# Recognizing a loop and its charged flanks on dephospho-CoA kinase

A proline, rigid and nonpolar among largely polar neighbors, marks the middle of this site on dephospho-CoA kinase from Aquificaceae. The binder was a helical miniprotein of 92 residues.

Target sequence: MKDWKIYEKKLGELKDYLEKNYATNPDVEVRLLLPYEEGFYHDREVPYILVKYYIDEERFHERKIELFDYYLDKDTKEIINMLTAMIEEFIMEIEQSEYGGG

Starting binder: DREAREKLDRLSPKGRRLVRFIRRKTGLSLEDAINIYGLLAGDPDGYEELRPFNEERLDRRMREHPERYRLFKSADDLFRAIYEVVREELRQ

Modelled complex:
């Protein structure tokens, strides 16, 4: 992994877009976490998307999507499309497992 | 607390979901989130009367955790966003 700081501007753009896009969804929280941020938990300095789906007062499901340099080298629009698809797939998987495919 | 839990249990599934949303977005207590929801759902004038007190606490939290609330310029901005979500969900 190259130093994530060379992607700082692109990571900021991705963070703003993705967090805003999900900010008003009452069931889902999306965060892009950088190594210096509070709540960052990873044994390597690799930025990641944290997706949480809240089920009730006590339960949620979560997934980390790591943003490696070979991923970040792609065009920003391409990265956004791929991440949105992965987040939506996760959401559908949780909804299917919790409420049936129905 | 038992009293807050009883109030929560009397809400519809949608109401409980919106209380969780308010609590998560504001970082306020369950009791506060229930009160905010109840006002937004049934007594908007009462909501406006209590808003300065809720905004003071949220403004303090936003100053202490600026990255957590970076998408919102102020407590007022955040409460407006919450209001819009709650009202839209209740319309459906």
């Amino acid at each position: 992994m190259k130093d994530w700081k060379i992607y700082e501007k692109k990571l900021g753009e991705l963070k703003d877009y993705l967090e805003k896009n999900y900010a008003t969804n009452p069931d889902v929280e999306v965060r892009l976490l950088l190594p210096y941020e509070e709540g960052f938990y990873h044994d390597r300095e690799v930025p990641y998307i944290l997706v949480k789906y809240y089920i009730d007062e006590e339960r949620f499901h979560e997934r980390k999507i790591e943003l490696f340099d070979y991923y970040l080298d792609k065009d920003t629009k391409e990265i956004i499309n791929m991440l949105t698809a992965m987040i939506e797939e996760f959401i559908m998987e949780i909804e299917q497992s919790e409420y049936g495919g129905g | 607390d038992r009293e807050a839990r009883e109030k929560l249990d009397r809400l519809s599934p949608k109401g409980r979901r919106l209380v969780r949303f308010i609590r998560r977005k504001t970082g306020l207590s369950l009791e506060d989130a229930i009160n905010i929801y109840g006002l937004l759902a049934g007594d908007p004038d009462g909501y406006e009367e209590l808003r300065p007190f809720n905004e003071e606490r949220l403004d303090r939290r936003m100053r202490e955790h600026p990255e957590r609330y970076r998408l919102f310029k102020s407590a007022d901005d955040l409460f407006r966003a919450i209001y819009e979500v709650v009202r839209e969900e209740l319309r459906q």

All structures and binding effects described here were computed by prediction, and none was measured in a laboratory.

At the start, Phe21 on the binder's second helix rested against that proline, Pro26. Binder Arg17 and Arg20 paired with target Asp27 and Glu57, respectively, while Arg70, in a binder loop, reached Asp16 and Glu19 on a target helix. Each mutant was made from, and compared with, the current lead, the best design up to that point.

## 1. L40F

In the modelled complex, the L40F mutant bound more favorably than the starting design and became the current lead. Neither leucine nor phenylalanine at this helix 3 position touched the target consistently, so the contacts did not explain the gain.

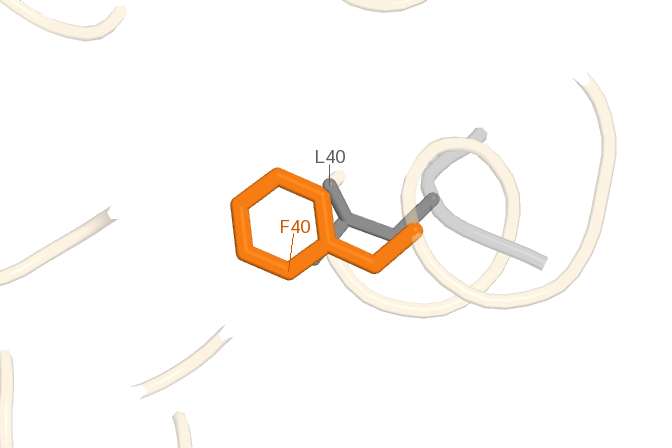
L40F, with the old side chain gray and the new one orange; target residues, blue in close-ups, are too distant to appear. In every panel, a dashed line is a polar contact in that particular model; some don't hold up in repeat predictions, and the text doesn't count them.

## 2. R17K+R70P+V85F

Carrying R17K+R70P+V85F, the binder formed a far weaker predicted interaction than the current lead. It could not be placed reliably. Previously, Arg17 and Arg70 had made salt bridges, and Val85 in helix 6 had touched target Thr24 and Pro26. Altered charge pairing, a constrained loop or added bulk could each have contributed.

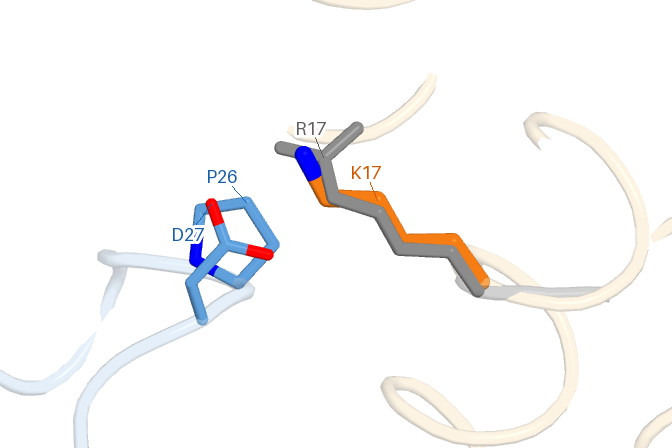
R17K, superimposed on the earlier pose, beside target Pro26 and Asp27.

## 3. R20K+L71E

The computed outcome of R20K+L71E was a greatly destabilized complex. Binder Arg20 had lain against target Asp56 and Glu57, and loop residue Leu71 against target Glu19 and Lys20; the mutant had no dependable binding geometry. Lysine preserved the charge, whereas glutamate may have been repelled by Glu19, but their effects were not separated.

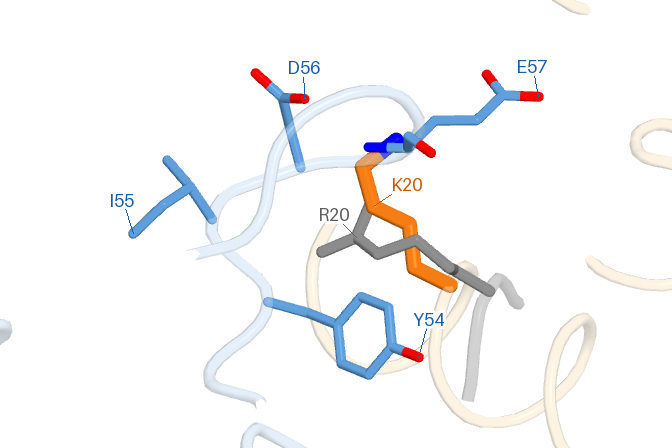
R20K beside target Tyr54, Ile55, Asp56 and Glu57.

## 4. R20D+L39Y+I82H

R20D+L39Y+I82H was predicted to render the binder far less potent than the current lead. Its position became uncertain. Aspartate at position 20 probably opposed target Asp56 and Glu57. Binder Leu39 and Ile82, in helices 3 and 6, had lacked lasting target contacts, though replacing them may have disturbed the fold.

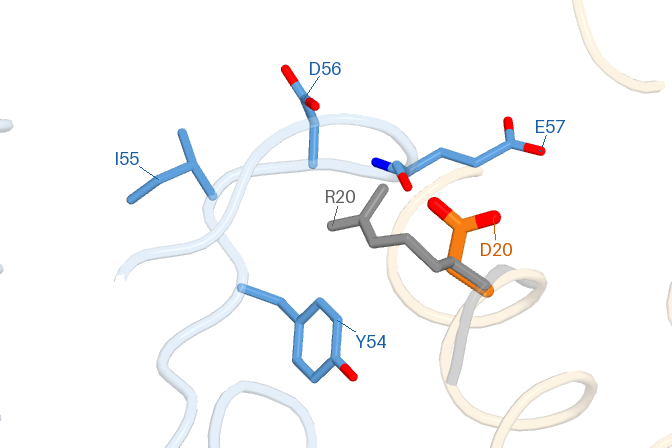
R20D with target Tyr54 through Glu57.

## 5. K25F+D43N

By prediction, K25F+D43N made the binder bind much worse. No reliable arrangement emerged. Binder Lys25 had donated a hydrogen bond to the backbone of target Ala23, something a phenylalanine side chain cannot do. Binder loop residue Asp43 had no regular target partner, but could not be excluded as a cause.

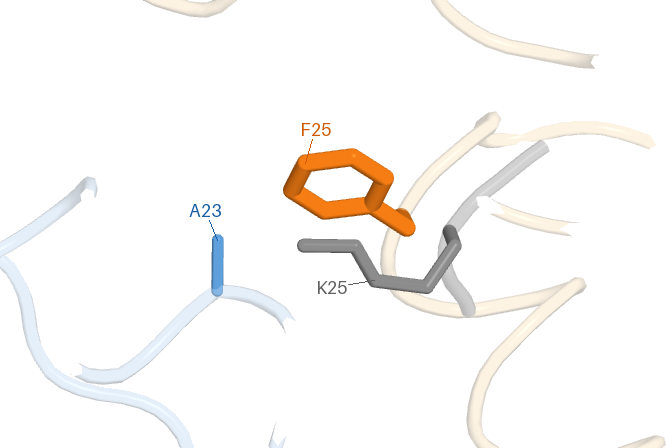
K25F beside target Ala23.

## 6. R20D+F21Y

In the modelled complex, R20D+F21Y bound far less favorably than the current lead. Unlike arginine, the short, acidic Asp20 only grazed target Asp56 and Glu57. Tyr21 retained the contact with target Pro26 and hydrogen-bonded to the Ala23 backbone, while binder Lys25 lost its bond there. The mutant apparently just traded one hydrogen bond for another while surrendering charge complementarity.

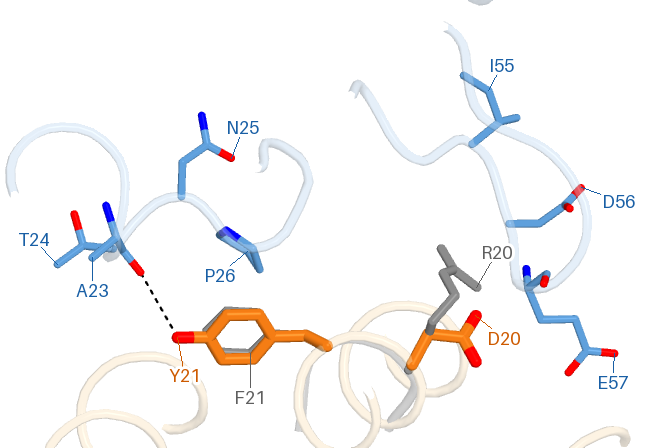
F21Y and R20D with target Ala23 through Pro26 and Ile55 through Glu57.

## 7. R70D

With R70D alone, the predicted interaction was far weaker than that of the current lead. Arginine had bridged target Asp16 and Glu19 while lying against the like-charged Lys15; with aspartate, the binder had no clear placement. Repulsion from the two target carboxylates was a plausible cause.

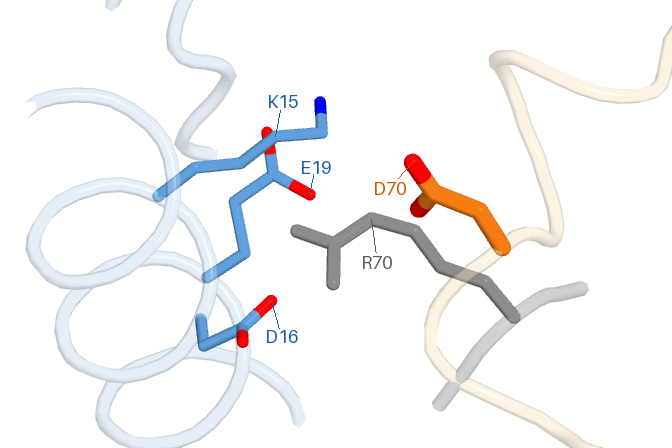
R70D beside target Lys15, Asp16 and Glu19.

## 8. R16N+R17F+K25V

R16N+R17F+K25V severely destabilized the computed complex. New contacts could not be assigned. Helix 2 lost three positive charges, including Arg17, partner of target Asp27, and Lys25, donor to target Ala23. Even binder Arg16, then without a persistent contact, may have helped attract this acidic surface.

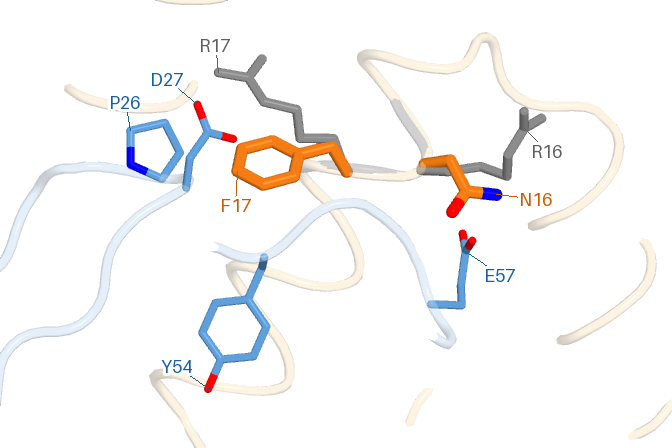
R17F and R16N, overlaid on the earlier pose, with target Pro26, Asp27, Tyr54 and Glu57.

## 9. F21H+R24E

F21H+R24E was expected to leave the binder much less potent. Its orientation was unresolved. Phe21 had covered target Asn25 and Pro26, while Arg24 had bonded to the Pro26 backbone and leaned on target Tyr54. Histidine offers less nonpolar surface and glutamate cannot donate that bond, so either might have been costly.

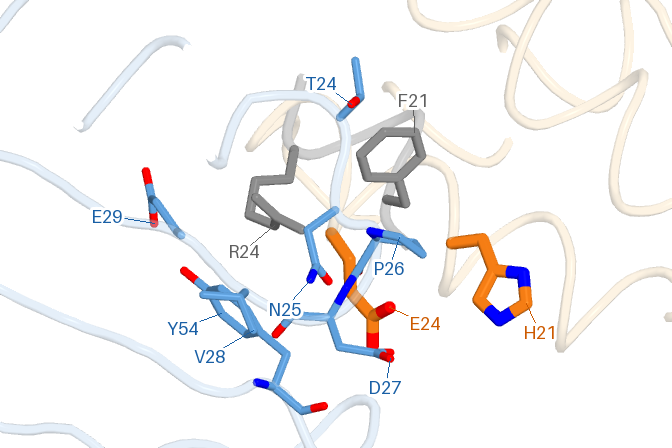
R24E and F21H, placed on the earlier pose, with target Thr24 through Glu29 and Tyr54.

## 10. L50A

L50A made little difference to predicted binding and was not retained. This binder loop position made no sustained target contact before or after, suggesting that the interface did not need leucine's bulk there.

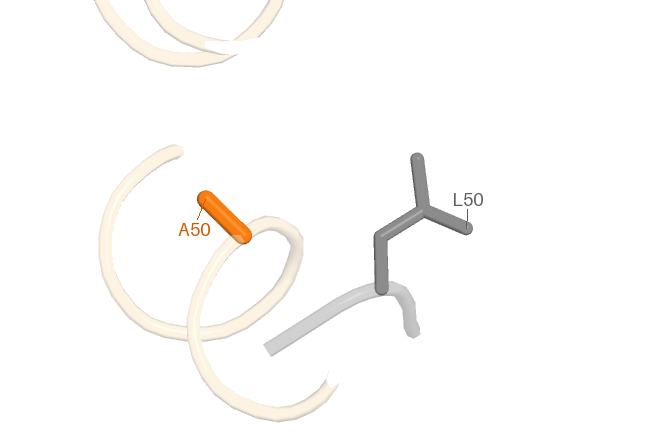
L50A, with the old binder superimposed on the new pose and no target residue near enough to draw.

## 11. E67R

In the modelled complex, E67R bound far less favorably than the current lead. Binder loop residue Glu67 had no steady partner in that lead, and the mutant yielded no trustworthy geometry, leaving the loss unexplained by contacts. Another positive charge near binder Arg68 and Arg70 may have unsettled the loop.

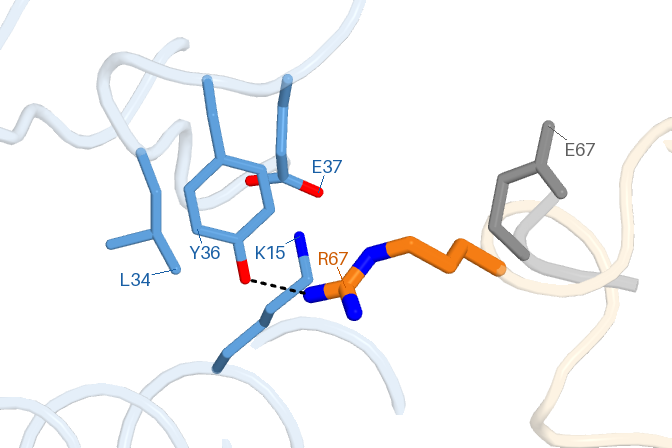
E67R with target Lys15, Leu34, Tyr36 and Glu37.

## 12. A81M+R91D

Carrying A81M+R91D, the binder formed a stronger predicted interaction and became the current lead. In helix 6, Ala81 had scarcely reached target Thr24, whereas the longer methionine settled against it. Binder Lys25 also gained packing against target Ala23. Position 91 remained without a regular contact, so improved packing was the likelier explanation, although neither replacement was tested alone.

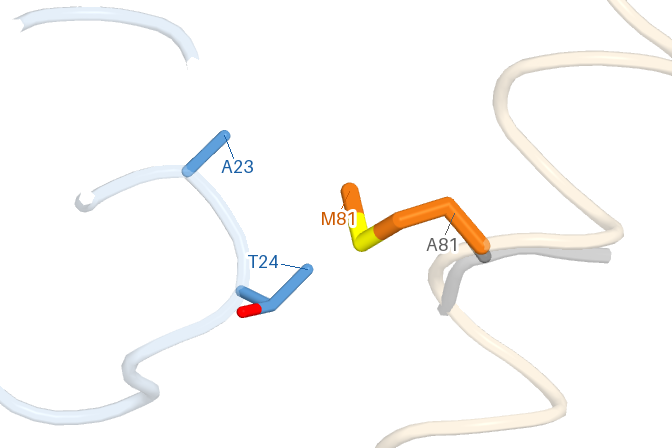
A81M beside target Ala23 and Thr24.

## 13. R61Q

R61Q left the computed stability of the complex about unchanged and was not carried forward. Neither side chain at this helix 5 position engaged the target consistently. Binder Arg24 picked up a contact with target Glu29, without evident benefit.

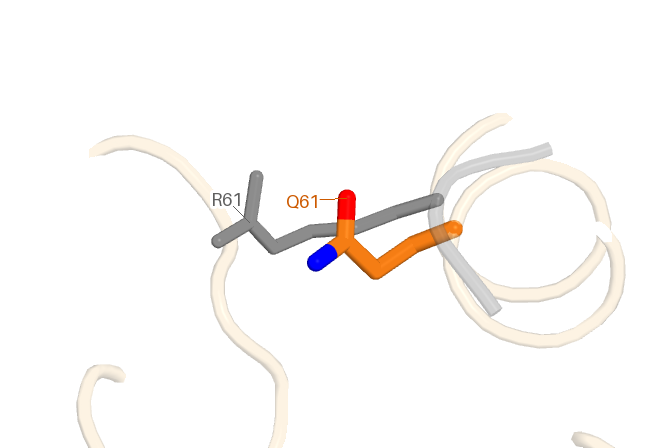
R61Q, with no target residue close enough to show.

## 14. R70E+V85N+E89F

R70E+V85N+E89F was predicted to make the binder far less potent. No binding mode could be trusted. Glutamate replaced the arginine facing target Asp16 and Glu19, probably repeating the repulsion inferred for R70D. The other replacements could also have mattered, since Val85 had touched target Thr24 and Pro26, and Glu89 had touched Pro26.

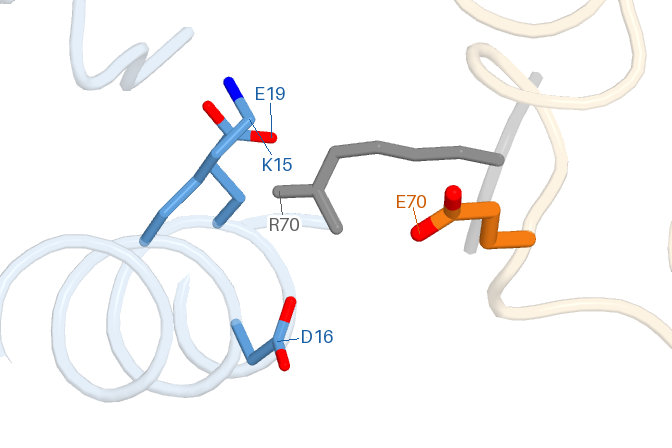
R70E beside target Lys15, Asp16 and Glu19.

## 15. N54Y+E67R

By prediction, N54Y+E67R made the binder bind worse than the current lead. Glu67 had sat near the like-charged target Glu37; Arg67 instead lay against target Tyr36, forming no salt bridge. Position 54, in helix 5, had no lasting contact either way. Crowded positive charge in the binder loop may have outweighed the relief of repulsion.

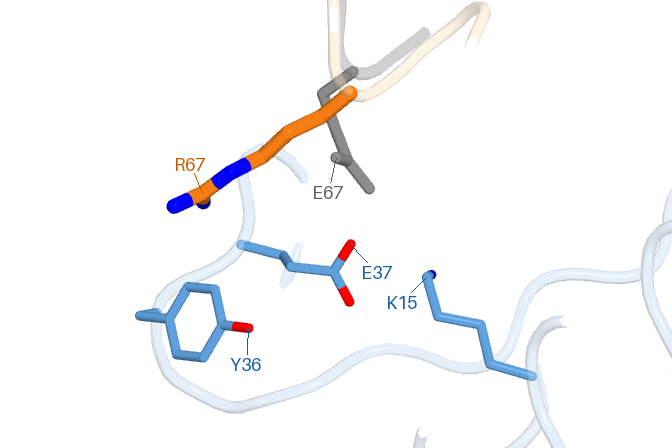
E67R with target Lys15, Tyr36 and Glu37.

## 16. F53Q+E67R+R70S

In the modelled complex, F53Q+E67R+R70S bound more favorably and became the current lead. Ser70 gave up arginine's salt bridges, merely brushing target Lys15 and Asp16. Arg67, however, turned a like-charge encounter with target Glu37 into a salt bridge, packed against target Leu34, and made backbone hydrogen bonds with Leu32 and Lys15, despite the latter's positive charge.

Binder His65 also bonded to target Glu38, binder Arg24 touched target Glu29, and binder Arg68 approached the like-charged target Arg31. Removing Arg70 may have let Arg67 settle in, although F53Q, in helix 5 and without steady target contact, could have contributed.

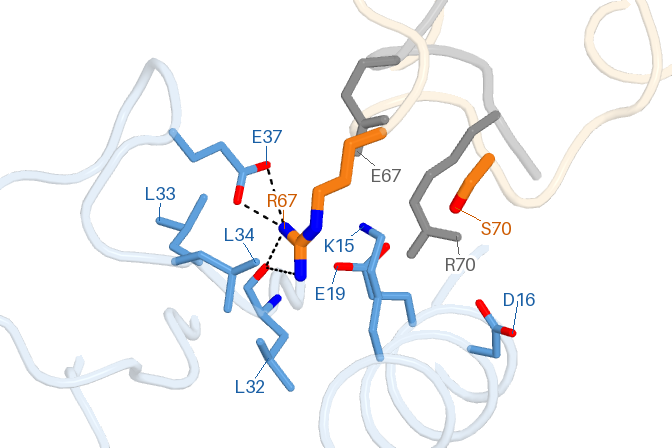
E67R and R70S with target Lys15, Asp16, Glu19, Leu32 through Leu34 and Glu37.

## 17. L18V+R20N+F21S

With L18V+R20N+F21S, the predicted interaction was far weaker than that of the current lead. The binder lacked a credible placement. Leu18 had only skimmed target Pro26, so losing Arg20's salt bridge to target Glu57 and Phe21's cover over target Asn25 and Pro26 seemed the likelier causes.

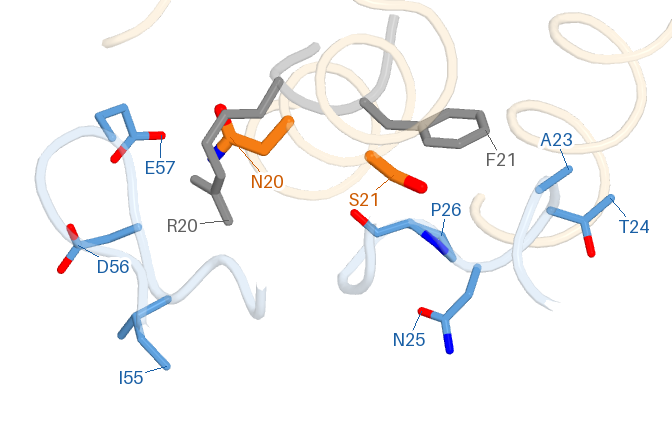
F21S and R20N, overlaid on the earlier pose, with target Ala23 through Pro26 and Ile55 through Glu57.

## What the target wants from a binder

The best design was mutant 16, carrying L40F+F53Q+E67R+R70S+A81M+R91D. Its interface was confidently modelled, and its predicted binding far surpassed that of the start.

Final binder: DREAREKLDRLSPKGRRLVRFIRRKTGLSLEDAINIYGLFAGDPDGYEELRPQNEERLDRRMREHPRRYSLFKSADDLFRMIYEVVREELDQ

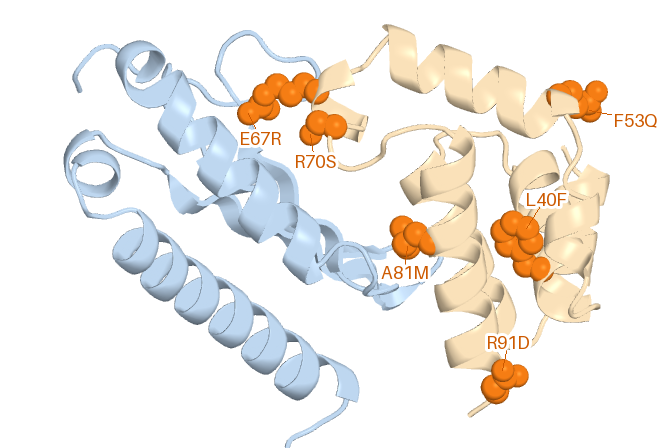
The final complex, with the target pale blue, the binder pale orange and side chains that differ from the start as orange spheres.

The predictions favored packing around the target's proline loop, with Phe21 and Glu89 against its Pro26, and nonpolar Met81 and Val85 against its Thr24. Around this center they favored long, basic side chains on helix 2: Arg16 and Arg20 for target Glu57, Arg17 for target Asp27, and Arg24 and Lys25 as donors to the target loop's backbone. In the binder's own loop, the preferred arrangement placed Leu71 against the target helix and Arg67, accompanied by a small Ser70, against target Glu37. Binder Phe40 helped without a steady contact.

The predictions disfavored acidic residues at binder positions 20 and 70, and Arg67 while Arg70 remained. Mutants that stripped helix 2 of its basic side chains or its phenyl ring also fared poorly, though always with several replacements at once.